Substitutions in an antibody against a BolA family protein

The target was a BolA family transcriptional regulator from the DPANN group of archaea, possibly a single domain of the full protein. Its site consisted of a helical stretch and the loop leading into it.

Target sequence: MKFTDQIKQKIELALPGAEVNVLDQSSEHQEHNPVGAHIEVQITYSGFAKKSLLEQHQMIYKILQEEMKEQIHALKIKSKIE

The binder was an antibody Fv, numbered here sequentially along each chain.

Starting sequences: VH: QVQLVQSGAEVKKPGESVKVSCKASGYDFALYFMHWVRQAPGQGLEWMGWIYPGFGMTQYNEKFKGRVTITADKSTSTAYMELSSLRSEDTAVYYCARYERGLAYWGQGTTVTVSS VL: DIQMTQSPSSLSASVGDRVTITCKASQNISDFLAWYQQKPGKAPKLLISSASSLQSGVPSRFSGSGSGTDFTLTISSLQPEDFATYFCQQLFSTTLTFGQGTKVEIK

The predicted pose of the binder on its target:
């Protein structure tokens, strides 16, 4: 199972009903860090209602704590309520 | 009980750098954004940037880009803000504040005076 | 960059008066707005988040309203301890912006 699929499943499990797309952008930054992944998470989730953008990003950061230790070098989040 | 305790007042000359510390206690330091905000004498509040201590990820106010560096040490639960190439207009009280639903918790402030 | 404009810049009022402070955003920020109180020599104190959600321990005479671009902080019956400067702040983007402040003086 691809690393991006693992990330997607982990987020979907933590945030039921979220629409999640995970992109691996590591080839665009290979010279920067060839061992760590450059990941973009695109997420639409009604549970973000009444939460600021920083609160939404903080929720994703908390879910991916383990992956951020070694596997993710850079993380970009595009989050929307709907 | 959440507490943010900042380092003491500093007096600097133009061109020098200052590094203000903010020691956090009473919560999981790695999981919450830490912000830095300053206030010049008689002026309003000015946001400088944030750090997510868990990853060390930062974002800065464009006004300070190139002069401000925000860091965190998880082992001591301490955030730092370093401002370089100081000018007289950098004279201000510098605050750390923890983000939760807005800036709910604030340090006591650190006065930095830049004078020739 | 989202600009926040407060009005008035200052006001004087008597104990018991109803005080209204307004904050206008340069773009739609939904209800992602906070209000702070700051007394001389002290750090700001968060009063209201999400435009209208009162923080724990904040007196019920404080209330917030609005969404989109126009927001209001109301003190229903001004008390002597409410002498302070009040700031709004947008929480819509990952870069935060404060209004310039409103100084409230008690006669």
């Amino acid at each position: 199972m691809k690393f991006t699929d693992q990330i997607k499943q982990k987020i979907e499990l933590a945030l039921p009903g979220a629409e999640v797309n995970v992109l691996d952008q590591s080839s665009e930054h290979q010279e920067h860090n060839p061992v760590g992944a450059h990941i973009e998470v695109q997420i639409t989730y009604s549970g973000f209602a009444k939460k600021s953008l920083l609160e939404q990003h903080q929720m994703i950061y908390k879910i991916l704590q383990e992956e951020m230790k070694e596997q993710i070098h850079a993380l970009k989040i595009k989050s929307k309520i709907e | 009980q959440v507490q943010l305790v900042q380092s003491g007042a500093e007096v600097k000359k133009p061109g020098e750098s200052v590094k203000v510390s903010c020691k956090a206690s009473g919560y999981d330091f790695a999981l919450y954004f830490m912000h830095w905000v300053r206030q010049a004498p008689g002026q309003g509040l000015e946001w400088m940037g944030w750090i997510y201590p868990g990853f060390g990820m930062t974002q800065y106010n464009e006004k300070f880009k190139g002069r401000v560096t925000i860091t965190a040490d998880k082992s001591t639960s301490t955030a730092y803000m370093e401002l370089s190439s100081l000018r007289s207009e950098d004279t201000a009280v510098y605050y750390c504040a923890r983000y939760e639903r807005g800036l709910a918790y604030w340090g006591q402030g650190t006065t930095v005076t830049v004078s020739s | 960059d989202i600009q926040m404009t407060q009005s008035p810049s200052s006001l004087s009022a008597s104990v018991g008066d109803r005080v209204t402070i307004t904050c206008k955003a340069s773009q739609n920020i939904s209800d992602f707005l906070a209000w702070y109180q700051q007394k001389p020599g002290k750090a700001p104190k968060l009063l209201i988040s999400s435009a209208s959600s009162l923080q724990s321990g904040v007196p019920s005479r404080f209330s917030g309203s609005g969404s989109g671009t126009d927001f209001t902080l109301t003190i229903s019956s001004l008390q002597p301890e409410d002498f302070a400067t009040y700031f709004c702040q947008q929480l819509f983007s990952t870069t935060l912006t404060f209004g310039q402040g409103t100084k409230v003086e008690i006669k």

Binder residues are always marked heavy or light, and unmarked residues belong to the target. Initially, the heavy chain's complementarity-determining regions (CDRs) covered the helical face from Leu54 to Met68, while the light chain met Lys50 through Leu54. All structures and binding outcomes were computational estimates, and none was measured. Each design was built from, and compared with, the best so far, called the incumbent.

The first design, heavy p.Phe33Leu + p.Phe55Met, was a far poorer predicted binder than the start. Heavy Phe33 in CDR-H1 had rested against Leu54, Gln58 and Tyr61, and heavy Phe55 in CDR-H2 against Tyr61, Gln65 and Met68. The variant could not be placed reliably on the target. Both replacements were hydrophobic, so ring shape may have mattered at one or both positions.

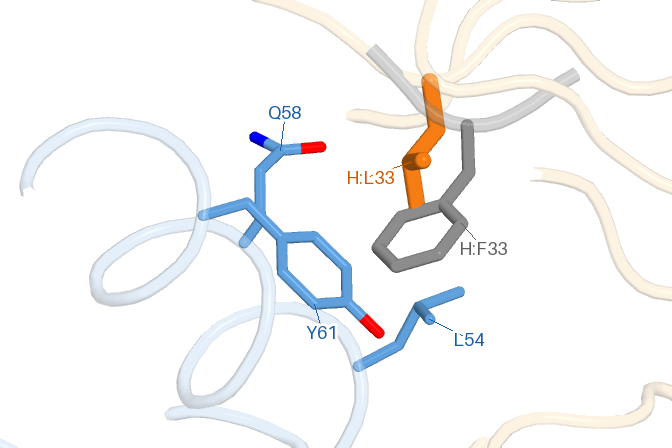
Heavy p.Phe33Leu is shown near Leu54, Gln58 and Tyr61, with the old side chain gray, the new one orange and target residues blue. In every panel, a dashed line is a polar contact in that particular model; the text counts only contacts that most of the models share.

Light p.Phe92Glu was predicted to be tolerated, with essentially no change. This CDR-L3 position only grazed Leu53 with either side chain, which probably explains why a charge could replace a ring. The start remained the incumbent.

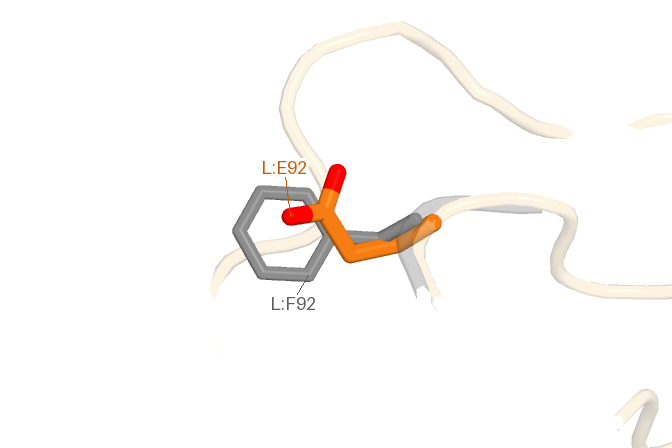
Light p.Phe92Glu is shown with no target residue near enough to draw.

Heavy p.Met57Arg + light p.Leu91Met gave a better predicted binder and became the incumbent. In CDR-H2, heavy Met57 had simply lain against Tyr61. Arginine, with its long stem and polar tip, kept that packing and added hydrogen bonds to Tyr61 and the Leu75 backbone. In CDR-L3, light Met91 settled against Ser52, which leucine had only brushed. Heavy Tyr32 also gained contact with Gln58, while light Phe32 left Lys50. Either substitution could have supplied the benefit.

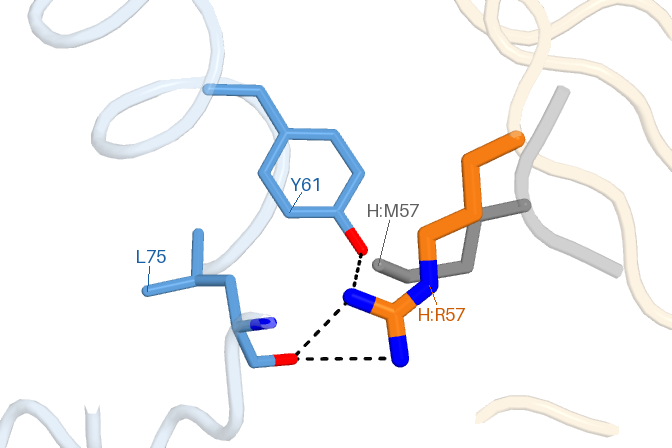
Heavy p.Met57Arg is shown with Tyr61 and Leu75.

With heavy p.Gly54Leu, binding was predicted to be much weaker. The CDR-H2 glycine had scarcely reached Gln65. Leucine packed against it, but heavy Tyr52 lost both its packing and its hydrogen bond there, and heavy Tyr32 lost Gln58. The added bulk apparently displaced useful neighbors.

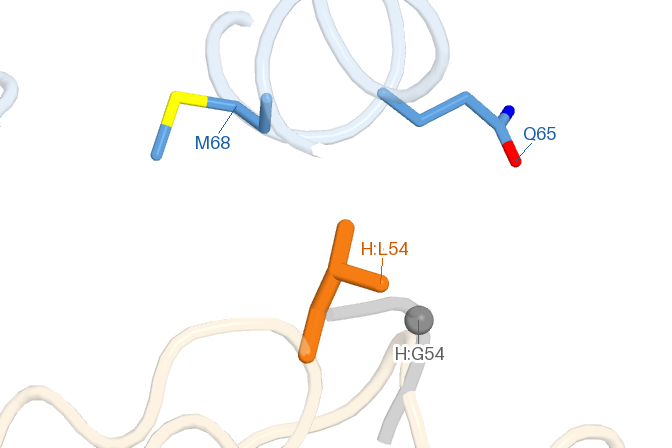
Heavy p.Gly54Leu is shown with Gln65 and Met68.

The design carrying light p.Phe32Trp + p.Met91Tyr was far less likely to bind, by the model. Light Phe32 in CDR-L1 had touched Lys51 and Ser52, and light Met91 also lay against Ser52. No dependable binding arrangement emerged. Enlarging both side chains beside the same target loop may have crowded it.

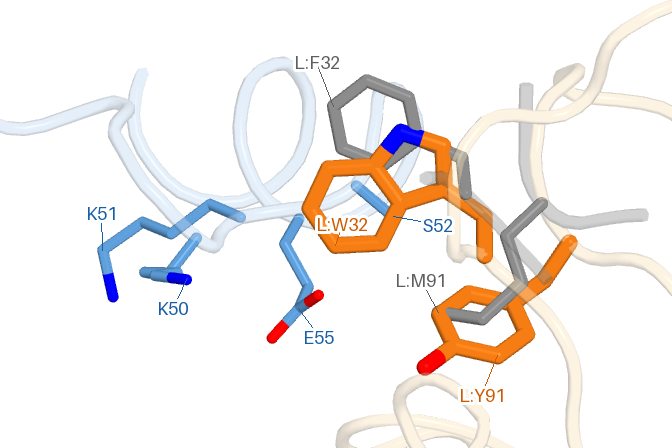
Light p.Phe32Trp + p.Met91Tyr is shown with Lys50, Lys51, Ser52 and Glu55.

Heavy p.Leu31Asn + p.Tyr99Glu was predicted to be advantageous and was carried forward. In CDR-H1, heavy Asn31 still touched Lys62 and replaced leucine's packing on Gln65 with a hydrogen bond, a natural pairing of two amides. In CDR-H3, heavy Glu99 preserved tyrosine's hydrogen bond to Ser52 but gave up Leu54 and put a negative charge beside Glu55. Light Met91 gained a backbone-to-backbone hydrogen bond with Leu53, heavy Arg101 gained a backbone hydrogen bond with Glu55, and light Asp31 lost its salt bridge to Lys50. The new hydrogen bonds plausibly outweighed the costs, although neither substitution was tried alone.

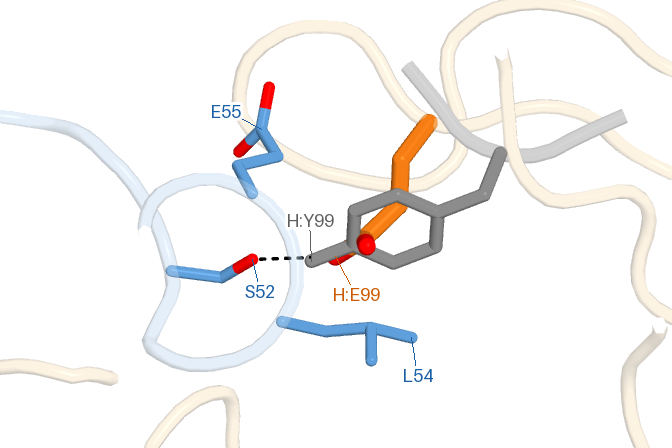
Heavy p.Tyr99Glu is shown with Ser52, Leu54 and Glu55.

Heavy p.Tyr52Arg + p.Gly54Asn scored far below the incumbent. In CDR-H2, heavy Tyr52 had packed against Tyr61 and Gln65 and hydrogen bonded to the latter, with heavy Gly54 close by. The model found no convincing placement for this variant. Losing the ring, filling the space beside the glycine, or both could have been responsible.

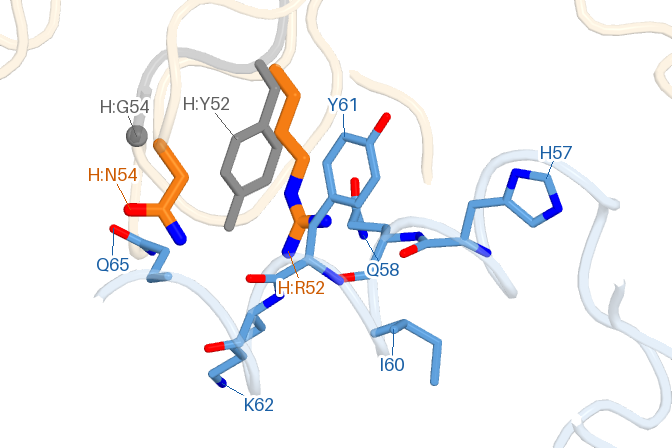
Heavy p.Tyr52Arg + p.Gly54Asn is overlaid on the incumbent's pose near Gln58, Tyr61, Lys62 and Gln65.

Heavy p.Tyr52Phe scored about level with the incumbent and was not retained. Removing the hydroxyl removed the hydrogen bond to Gln65, but the ring stayed against Tyr61 and Gln65. In this background, that packing seemed sufficient.

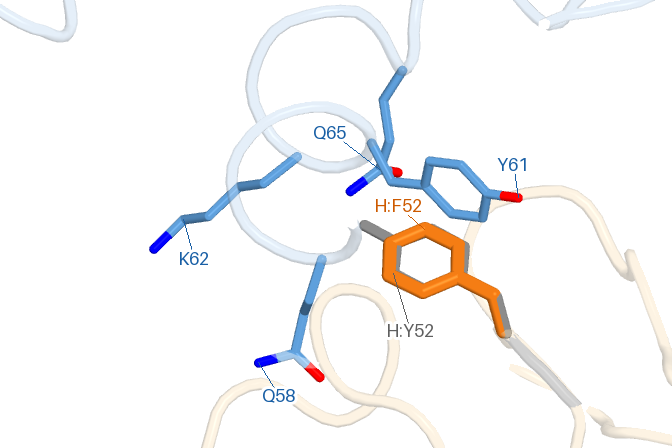
Heavy p.Tyr52Phe is shown with Gln58, Tyr61, Lys62 and Gln65.

A poorer predicted binder came from heavy p.Phe55Val. The shorter side chain still reached Gln65 and Met68 but no longer met Tyr61. Heavy Arg57 shifted too, trading its hydrogen bonds with Tyr61 and Leu75 for others to the Ile72 and His73 backbones. The phenylalanine ring probably helped organize CDR-H2 around Tyr61.

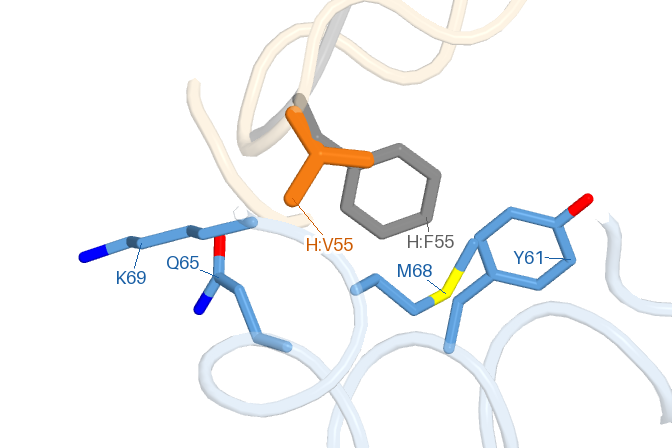
Heavy p.Phe55Val is shown with Tyr61, Gln65, Met68 and Lys69.

The design with heavy p.Arg101Glu was predicted to bind more tightly and took over as incumbent. This CDR-H3 arginine had held a positive charge near Lys51. Glutamate removed that pairing, packed against Lys50 and kept the backbone hydrogen bond with Glu55. No salt bridge appeared, so relief of repulsion beside the two lysines was a likely explanation.

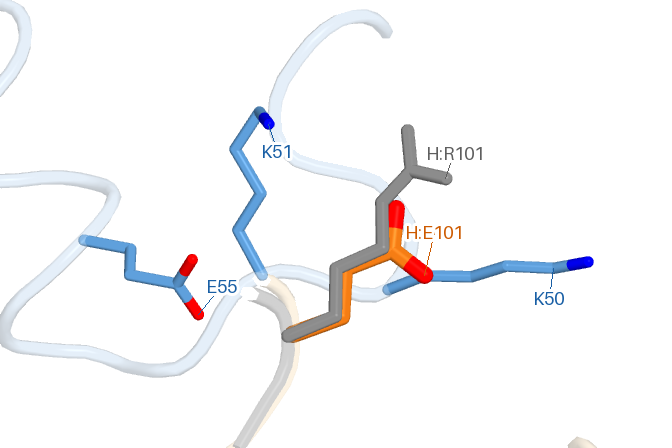
Heavy p.Arg101Glu is shown with Lys50, Lys51 and Glu55.

Heavy p.Tyr52Phe, now made alongside heavy Glu101, was predicted to be damaging. The ring held Tyr61 and Gln65 and also touched Lys62, but the hydrogen bond to Gln65 again disappeared, and heavy Lys74 approached the similarly charged Lys69. These contacts did not clearly explain why a previously neutral substitution now carried a cost.

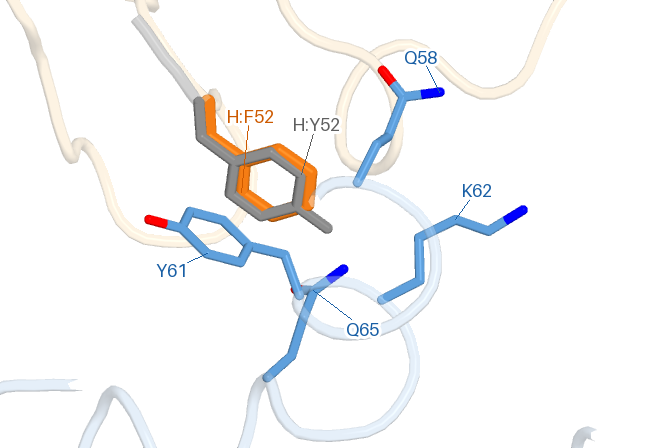
Heavy p.Tyr52Phe is shown with Gln58, Tyr61, Lys62 and Gln65.

By the model, heavy p.Phe33Pro + p.Phe55Arg was much less likely to bind, and it yielded no trustworthy complex. As in the first design, two rings flanking Tyr61 were removed together. Proline also lacks a backbone amide hydrogen, which may have mattered because heavy Phe33 had hydrogen bonded to Gln58 through its backbone.

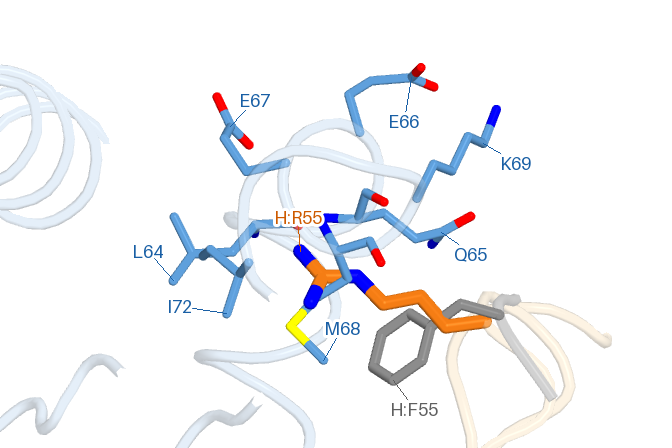
Heavy p.Phe55Arg is overlaid on the incumbent's pose near Leu64, Gln65, Met68 and Lys69.

Heavy p.Gly54Asn + p.Glu99Ala scored below the incumbent. Heavy Asn54 formed a hydrogen bond to Gln65, while heavy Tyr52 lost its own. Heavy Ala99 still touched Glu55 and removed the repulsion there, but could not hydrogen bond to Ser52. Heavy Gly102 picked up a backbone hydrogen bond with Glu55. The gains apparently failed to cover the losses, and blame could not be assigned to either position.

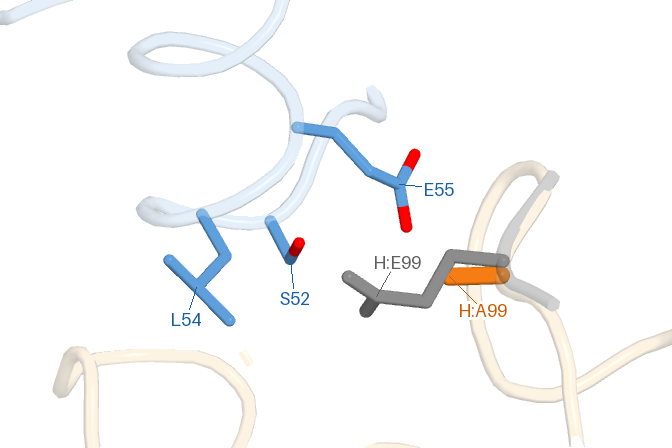
Heavy p.Glu99Ala is shown with Ser52, Leu54 and Glu55.

For heavy p.Ala30Leu + p.Phe33Tyr, the prediction was much weaker binding. In CDR-H1, heavy Ala30 had skimmed Gln65, and leucine made no consistent contact. Heavy Tyr33 kept the ring's three packing partners and hydrogen bonded to the Leu54 backbone, but lost the backbone bond with Gln58. Heavy Tyr32, Tyr52 and Arg57 each lost an interaction, and heavy Glu101 neared Glu55, although the light Asp31 salt bridge returned. Extra bulk at either position may have unsettled the fit.

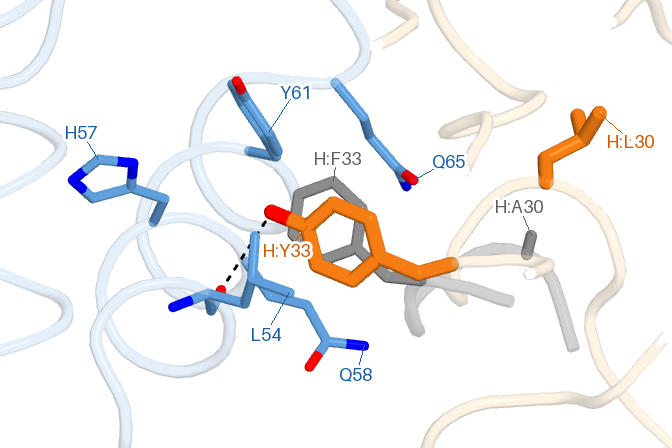
Heavy p.Ala30Leu + p.Phe33Tyr is shown with Leu54, His57, Gln58, Tyr61 and Gln65.

Heavy p.Gly54Leu, repeated on the newer incumbent, again gave a far poorer predicted binder. This time leucine lay against Lys69. Hydrogen bonds from heavy Tyr52 to Gln65 and from the heavy Phe33 backbone to Gln58 were lost, as was the packing of heavy Glu101 on Lys50. The loop seemed to need glycine's small size or its backbone flexibility.

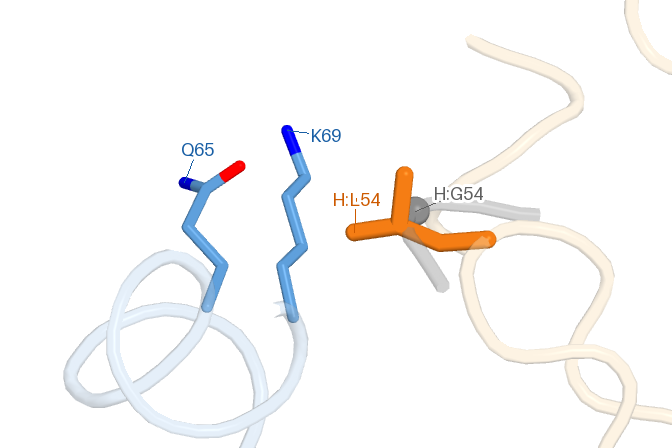
Heavy p.Gly54Leu is shown with Gln65 and Lys69.

The best design overall carried heavy p.Leu31Asn + p.Met57Arg + p.Tyr99Glu + p.Arg101Glu + light p.Leu91Met. It was a far better predicted binder than the start, and its interface was modelled with confidence.

Final sequences: VH: QVQLVQSGAEVKKPGESVKVSCKASGYDFANYFMHWVRQAPGQGLEWMGWIYPGFGRTQYNEKFKGRVTITADKSTSTAYMELSSLRSEDTAVYYCAREEEGLAYWGQGTTVTVSS VL: DIQMTQSPSSLSASVGDRVTITCKASQNISDFLAWYQQKPGKAPKLLISSASSLQSGVPSRFSGSGSGTDFTLTISSLQPEDFATYFCQQMFSTTLTFGQGTKVEIK

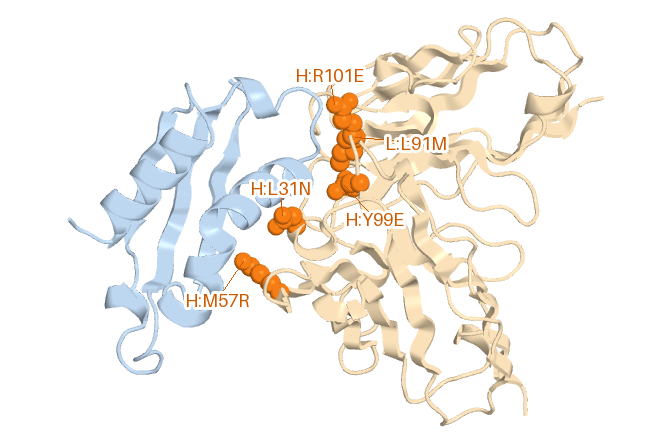
The final complex is shown with the target pale blue, the binder pale orange and side chains that differ from the start as orange spheres.

On the helical face, the predictions favored aromatic packing: heavy Phe33 against Leu54, Gln58 and Tyr61, heavy Trp50 against Leu54, and heavy Tyr52 and Phe55 around Tyr61 and Gln65. Heavy Trp50 was never varied, and heavy Phe33 was changed only in pairs. Hydrogen-bonding side chains bordered this core, with heavy Asn31 and Tyr52 meeting Gln65, heavy Arg57 reaching Tyr61 and Leu75, and heavy Glu99 meeting Ser52. At the target loop, the predictions preferred glutamate to arginine at heavy 101, beside Lys50 and Lys51, while light Phe32 and the flexible light Met91 covered Ser52.

The predictions argued against replacing heavy Gly54, shrinking heavy Phe55, removing the heavy Tyr52 hydroxyl from the best design, or enlarging light 32 and 91 or heavy 30 and 33 together. New contacts were no guarantee of better predicted binding when they displaced those already holding Gln58, Tyr61 and Gln65.